Binding the helical surface of a type III secretion co-chaperone

How does a small protein cover a helical surface where oily side chains lie among charged and polar ones? It must bury the hydrocarbon without crowding it, while leaving polar groups either a partner or access to water. Here a 70-residue minibinder faces that problem on an EscE/YscE/SsaE family type III secretion needle protein co-chaperone from a Gammaproteobacteria bacterium. All structures and binding effects below are computed predictions, not experimental findings.

Target sequence: MANAEQEKIVMEIETRLKEDRDGSLRSSVAAGIDEQIAGIDTALKRGVPPAEYERLNTLKSGLESASLILDRTWSHYHG

Starting binder: LNKEILEIILALVESSKEKPIAEKMKDPREAFRKALKEYDPNDPESEKKLEEAFEPFAKALKKRVEKYFS

The two are predicted to dock like this:
């Protein structure tokens, strides 16, 4: 992706969440994040070496935190 | 990890009304942005670099969210 296009995506996510009265964008992004978390959880259930376990849990926690920011941002405009 | 979701996550953090979150994460944020920009699906090293950049970003993000969302 071009650098200018990526900056437009960054600016547009907040605007798009402002326009997202029915929550369909919020739900779509949340589902994408949850899908990544589910993939990590599947790998953790199969068992991984200790270093990989810590790495996957770190990635998962970041995804969970992003989902909280998503929800708060949406609620700021619509809650 | 899906690049499009990671781009959205970065955008959410940078647009957040919680200014201390983004400002306190400047170095991991910039590294993650660079890795996203350089990501090439035909280059396994770029995917490895993206995961390596996302890990400190994820750690910092959890710390800030726990502090400001508790």
């Amino acid at each position: 992706m071009a650098n200018a296009e990526q900056e437009k995506i960054v600016m547009e996510i907040e605007t798009r969440l402002k326009e997202d009265r029915d929550g369909s964008l919020r739900s779509s992004v949340a589902a994408g994040i949850d899908e990544q978390i589910a993939g990590i959880d599947t790998a953790l259930k199969r068992g991984v070496p200790p270093a990989e376990y810590e790495r996957l849990n770190t990635l998962k926690s970041g995804l969970e935190s992003a989902s909280l920011i998503l929800d708060r941002t949406w609620s700021h405009y619509h809650g | 990890l899906n690049k499009e979701i990671l781009e959205i996550i970065l955008a959410l953090v940078e647009s957040s009304k919680e200014k201390p979150i983004a400002e306190k994460m400047k170095d991991p944020r910039e590294a993650f942005r660079k890795a996203l920009k350089e990501y090439d699906p035909n280059d396994p090293e770029s995917e490895k670099k993206l995961e390596e950049a996302f890990e400190p970003f994820a750690k910092a993000l959890k710390k800030r969210v726990e502090k400001y969302f508790s």

The binder meets the target mainly through its first and fourth helices and the loop after the first. Each variant is made from, and compared with, the parent sequence, meaning the best design so far. Substitutions always refer to the binder.

Where does E7D land relative to the parent sequence? It is predicted to be on par, and is not kept. In the binder's first helix, Glu7 only grazes target Gln6, while the shorter aspartate rests against target Val10. Either acid seems acceptable at this peripheral position.

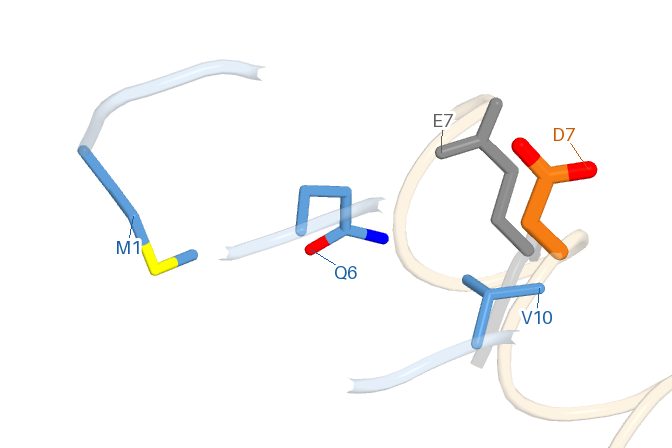
E7D is shown with the old side chain in gray, the new one in orange, and target Met1, Gln6 and Val10 in blue. In every panel, a dashed line is a polar contact in that particular model; the text follows the consensus of the predictions, so the two can differ.

Is I8W/L61H predicted to bind more strongly? No, it appears far weaker. Binder Ile8, in the first helix, lies against target Ile13 and Val29, and binder Leu61, in the fourth, covers target Ser65, Ala66 and Ile69. The variant yields no reliable bound structure. Tryptophan's bulk or histidine's polarity could each spoil this largely nonpolar fit.

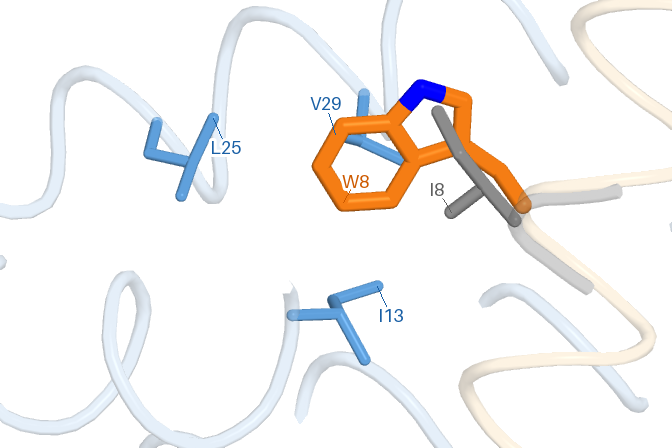
I8W is shown with target Ile13, Leu25 and Val29.

In deciding what to keep, should we expect I8L to bind worse than the parent sequence? No, it is predicted to bind about equally, and the parent stays. Leucine only brushes target Ile9 and Ile13, giving up isoleucine's closer packing, while binder Ile5 gains target Gln36. An aliphatic residue of the same size appears sufficient.

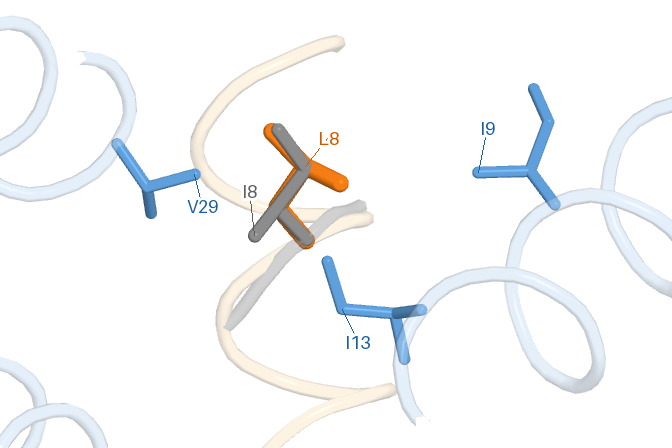
I8L is shown with target Ile9, Ile13 and Val29.

Is I9Y/F54M neutral for binding? No, it is predicted to be highly detrimental. Binder Ile9, in the first helix, sits against target Ile33 and Ala66, and binder Phe54, in the fourth, against target Leu59 and Leu63. The variant cannot be placed with confidence. Tyrosine may be too large, or methionine a poor replacement for the ring.

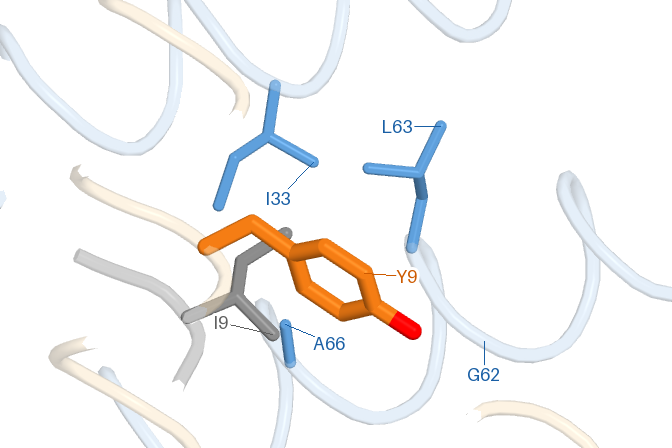
I9Y is shown with target Ile33, Gly62, Leu63 and Ala66.

Which binds more strongly, A11Y/F69Q or the parent sequence? The prediction favors the parent by far. In the first helix, tyrosine keeps alanine's contacts with target Val10 and Ile13 and hydrogen-bonds to target Glu14, which loses its salt bridge to binder Lys17. In the fourth helix, phenylalanine covers target Leu68, Ile69 and Arg72, whereas glutamine scarcely reaches that leucine. Lost packing may outweigh the new bonds, though either substitution could be responsible.

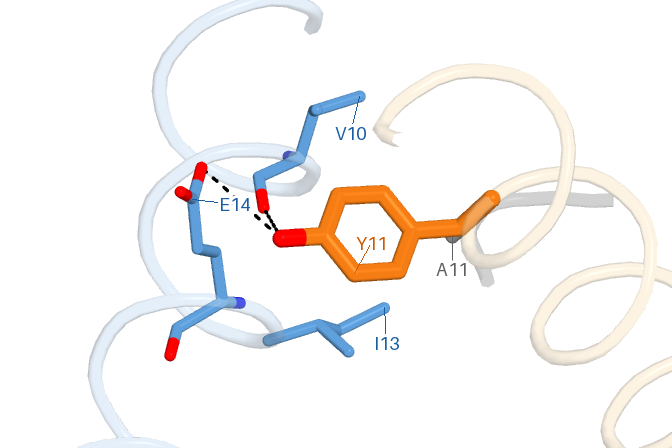
A11Y is shown with target Val10, Ile13 and Glu14.

Can E55W be made without losing binding? No, predicted binding drops. In the fourth helix, glutamate and tryptophan both lie against target Arg55, Thr58 and Leu59, while binder Ala58 shifts from target Thr58 to Leu59. The ring finds no new partner and removes a negative charge beside an arginine, a plausible cost.

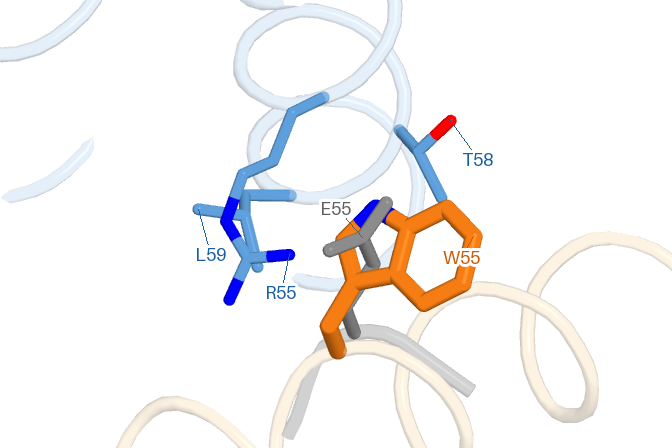
E55W is shown with target Arg55, Thr58 and Leu59.

Where does S16E/E18Q land relative to the parent sequence? It is predicted to land above it, and becomes the new parent. In the binder's loop, Ser16 has no lasting partner, but Glu16 makes a backbone hydrogen bond to target Glu14, despite their like charges. Binder Gln18 trades glutamate's salt bridge with target Arg72 for packing against target Ile69 and a hydrogen bond to target Thr73. Binder Lys17 also loses its bridge to target Glu14. The new contacts may seat the loop better, but neither substitution can be credited alone.

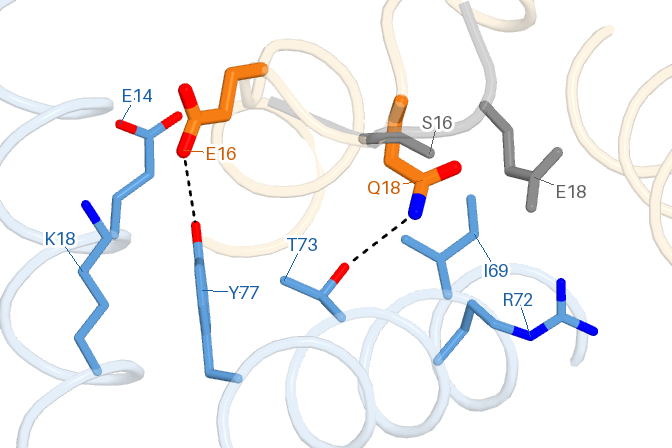
S16E/E18Q is shown with target Glu14, Ile69, Arg72 and Thr73.

Is I9W/V65I predicted to bind more strongly? No, it appears much weaker. Binder Ile9 normally meets target Ile33 and Ala66, while binder Val65, in the fourth helix, meets target Ser65 and Ile69. No dependable complex emerges. As with tyrosine, a large ring at position 9 is suspect, although its effect is not isolated.

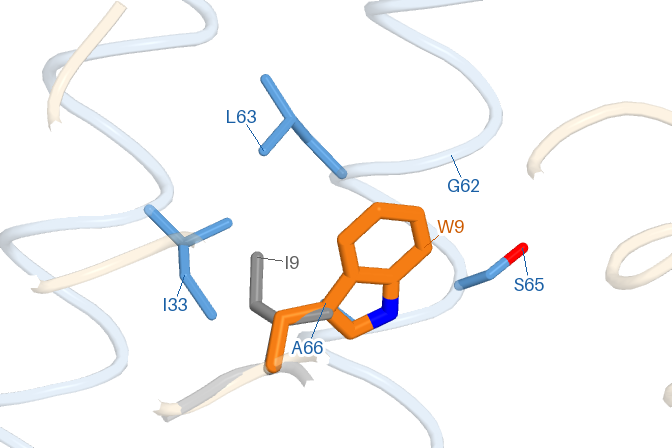
I9W is shown with target Ile33, Gly62, Leu63, Ser65 and Ala66.

Should we expect K17P to bind worse than the parent sequence? No, it is predicted to bind better, and is carried forward with S16E/E18Q. Proline gives up lysine's hydrogen bond to target His76 but still rests against target His76 and Tyr77. The close approach of like charges between binder Glu16 and target Glu14 also disappears. Proline restricts the backbone and may hold the loop in a favorable shape.

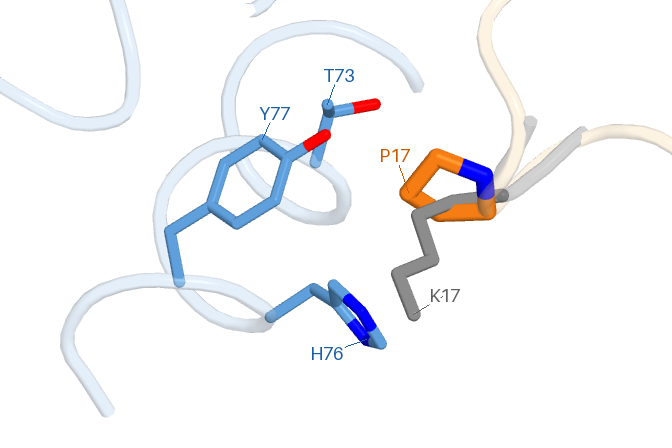
K17P is shown with target Thr73, His76 and Tyr77.

Is A58Q a neutral change? No, the predicted loss is large. This fourth-helix alanine touches target Thr58, and glutamine extends to target Gly62 as well. Meanwhile binder Asn2, Ile8 and Ile9 lose target Gln36, Val29 and Ile33, respectively. The longer side chain may act as a wedge that shifts the first helix.

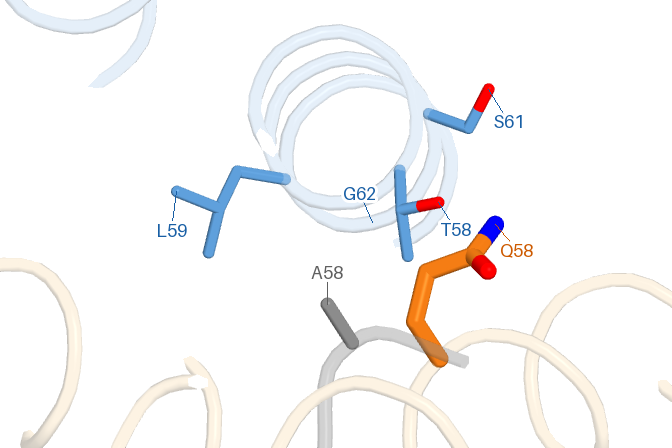
A58Q is shown with target Thr58, Leu59, Ser61 and Gly62.

Which ranks higher for binding, S15R/R33Y or the parent sequence? The parent is predicted to be far stronger. Binder Ser15, in the loop, touches target Glu14; arginine adds a salt bridge there and reaches target Val10. In the third helix, tyrosine loses arginine's contact with target Asn3 but hydrogen-bonds to the backbone of target Gln6. Binder Leu10 and Glu14 both lose that glutamine, so the gains may come at the expense of a better arrangement.

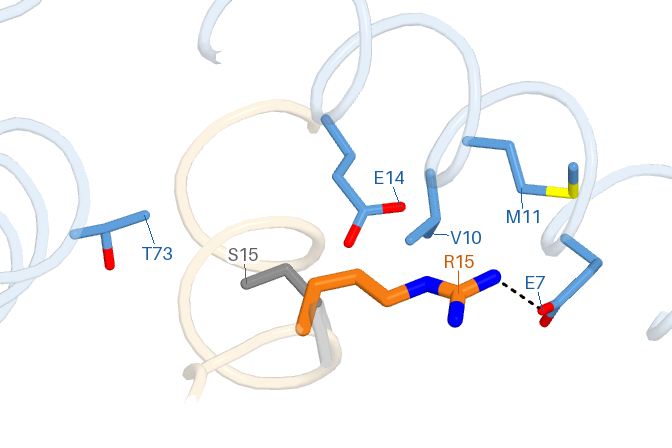
S15R is shown with target Glu7, Val10, Met11, Glu14 and Thr73.

Can I9F/E14G be adopted without sacrificing binding? No, modelled binding falls sharply. Phenylalanine keeps target Ala66 but exchanges target Ile33 for Gly62. Glycine removes binder Glu14's hydrogen bond to target Gln6, only skims target Val10, and may loosen the first helix. Some fourth-helix contacts vanish too, and either substitution could be the cause.

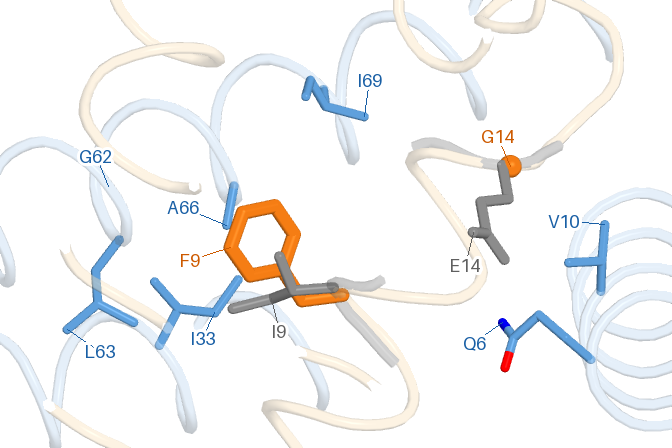
I9F/E14G is shown with target Gln6, Val10, Ile33, Gly62 and Ala66.

Where does I5L stand against the parent sequence? The two are predicted to be level, so the parent stays. Both side chains lie against target Gly32 and Ile33 from the first helix. Some contacts elsewhere lapse, including binder Asn2's backbone hydrogen bond to target Gln36, but the preserved local packing seems enough.

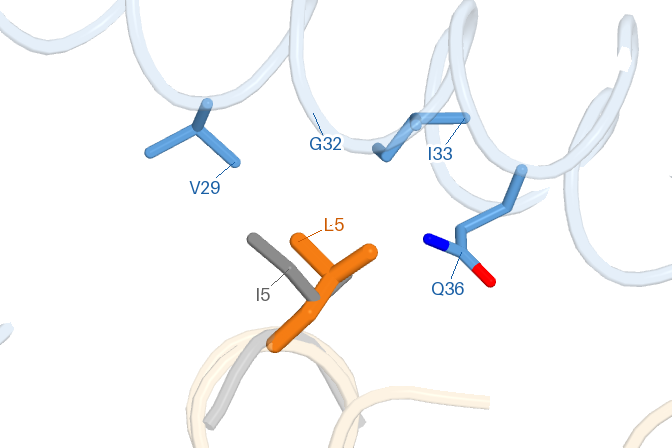
I5L is shown with target Val29, Gly32, Ile33 and Gln36.

Is L12F/R33K predicted to bind more tightly? No, it appears far weaker. In the first helix, phenylalanine retains leucine's contact with target Leu70 and adds target Ile13, Leu17 and Val29. Lysine keeps target Gln6 but, like tyrosine before it, loses target Asn3. The contacts do not readily explain so large a drop, though crowding by the ring or loss of the arginine could contribute.

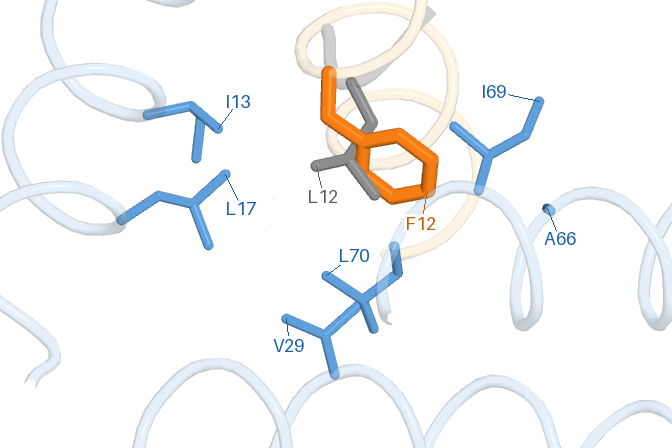
L12F is shown with target Ile13, Leu17, Val29 and Leu70.

Should E7V bind worse than the parent sequence? Yes, it is predicted to bind much worse. Glutamate here only grazes target Ile9, and valine only grazes target Gln6, yet binder Leu10 and Glu14 lose their hold on that glutamine. Since aspartate is tolerated in the earlier parent, the lost charge or valine's branching may matter indirectly.

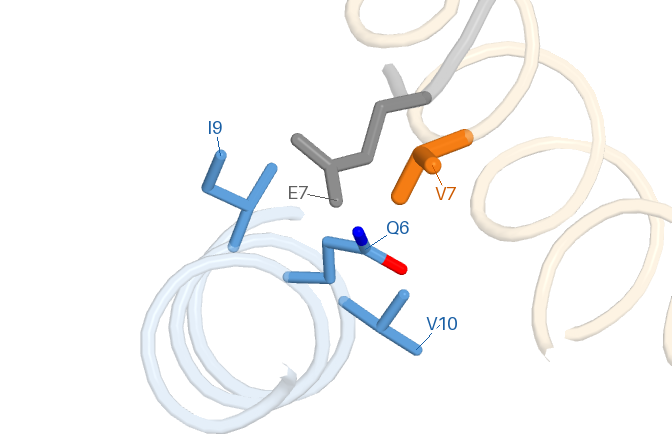
E7V is shown with target Gln6, Ile9 and Val10.

Is K62S/V65M neutral as far as binding goes? No, it is computed to be very harmful. In the fourth helix, serine keeps lysine's contact with target Ser61 and hydrogen-bonds to the backbone of target Ser61 and Gly62, while methionine adds target Leu68 to valine's partners. Across the interface, binder Leu10 and Glu14 release target Gln6, and binder Glu16 loses its backbone bond to target Glu14. The local gains may tilt the whole binder.

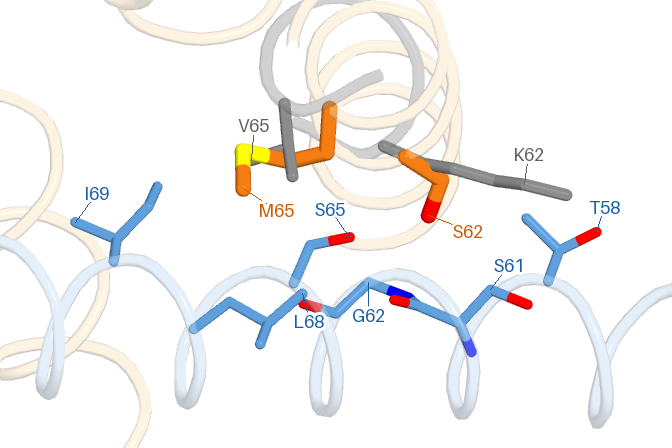
K62S/V65M is shown with target Ser61, Gly62, Ser65, Leu68 and Ile69.

Which holds the target more strongly, S15P or the parent sequence? The parent does, by a wide predicted margin. Serine touches target Glu14, whereas proline finds no stable partner. Binder Glu16's backbone bond also goes, as do the contacts of binder Leu10 and Glu14 with target Gln6. Lacking an amide hydrogen, proline may distort the exit from the first helix.

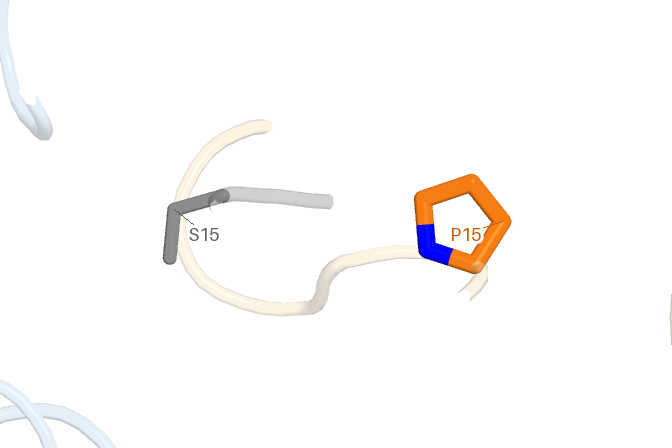
S15P is shown with the old binder laid onto the new pose and no target residue near enough to draw.

Can A11W be introduced without losing binding? No, predicted binding drops steeply. Alanine nestles against target Ile9, Val10 and Ile13. Tryptophan keeps only the valine, reaching instead to target Leu17 and hydrogen-bonding to target Glu14, while binder Leu10 and Glu14 lose target Gln6. Consistent with the tyrosine variant, this spot seems to suit a small side chain.

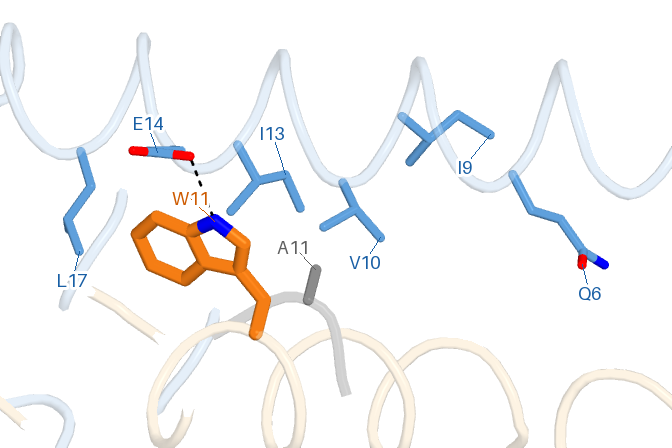
A11W is shown with target Gln6, Ile9, Val10, Ile13, Glu14 and Leu17.

The best design overall is S16E/K17P/E18Q. It is predicted to bind far better than the starting binder, and its interface is modelled with confidence.

Final binder: LNKEILEIILALVESEPQKPIAEKMKDPREAFRKALKEYDPNDPESEKKLEEAFEPFAKALKKRVEKYFS

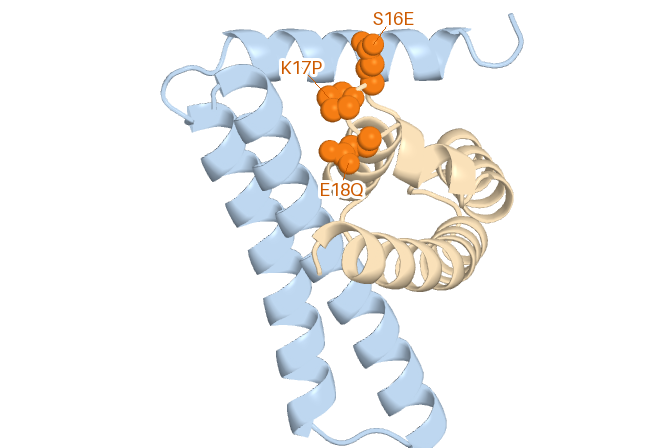
The final complex is shown with the target in pale blue, the binder in pale orange, and the S16E/K17P/E18Q side chains as orange spheres.

What, then, does this target want? The predictions favor a nonpolar core of moderate bulk. Binder Ile5, Ile8, Ile9 and Leu12 cover target Ile13, Val29, Ile33, Ala66 and Leu70, with leucine tolerated at binder positions 5 and 8. Binder Phe54, Leu61, Val65 and Phe69 follow the target helix from Leu59 to Arg72, although none is tested alone. Alanine is favored at binder positions 11 and 58, an acid at 7, and glutamate at 55 beside target Arg55.

The predicted gains come from the binder's loop: Glu16 bonding through its backbone to target Glu14, Pro17 against target His76 and Tyr77, and Gln18 meeting target Ile69 and Thr73. The predictions argue against proline at binder position 15, tryptophan at 11 and, less certainly because those substitutions come in pairs, aromatic rings at 8, 9 and 12. They also favor keeping binder Leu10, Glu14 and Arg33 gathered around target Gln6 over adding contacts that displace them.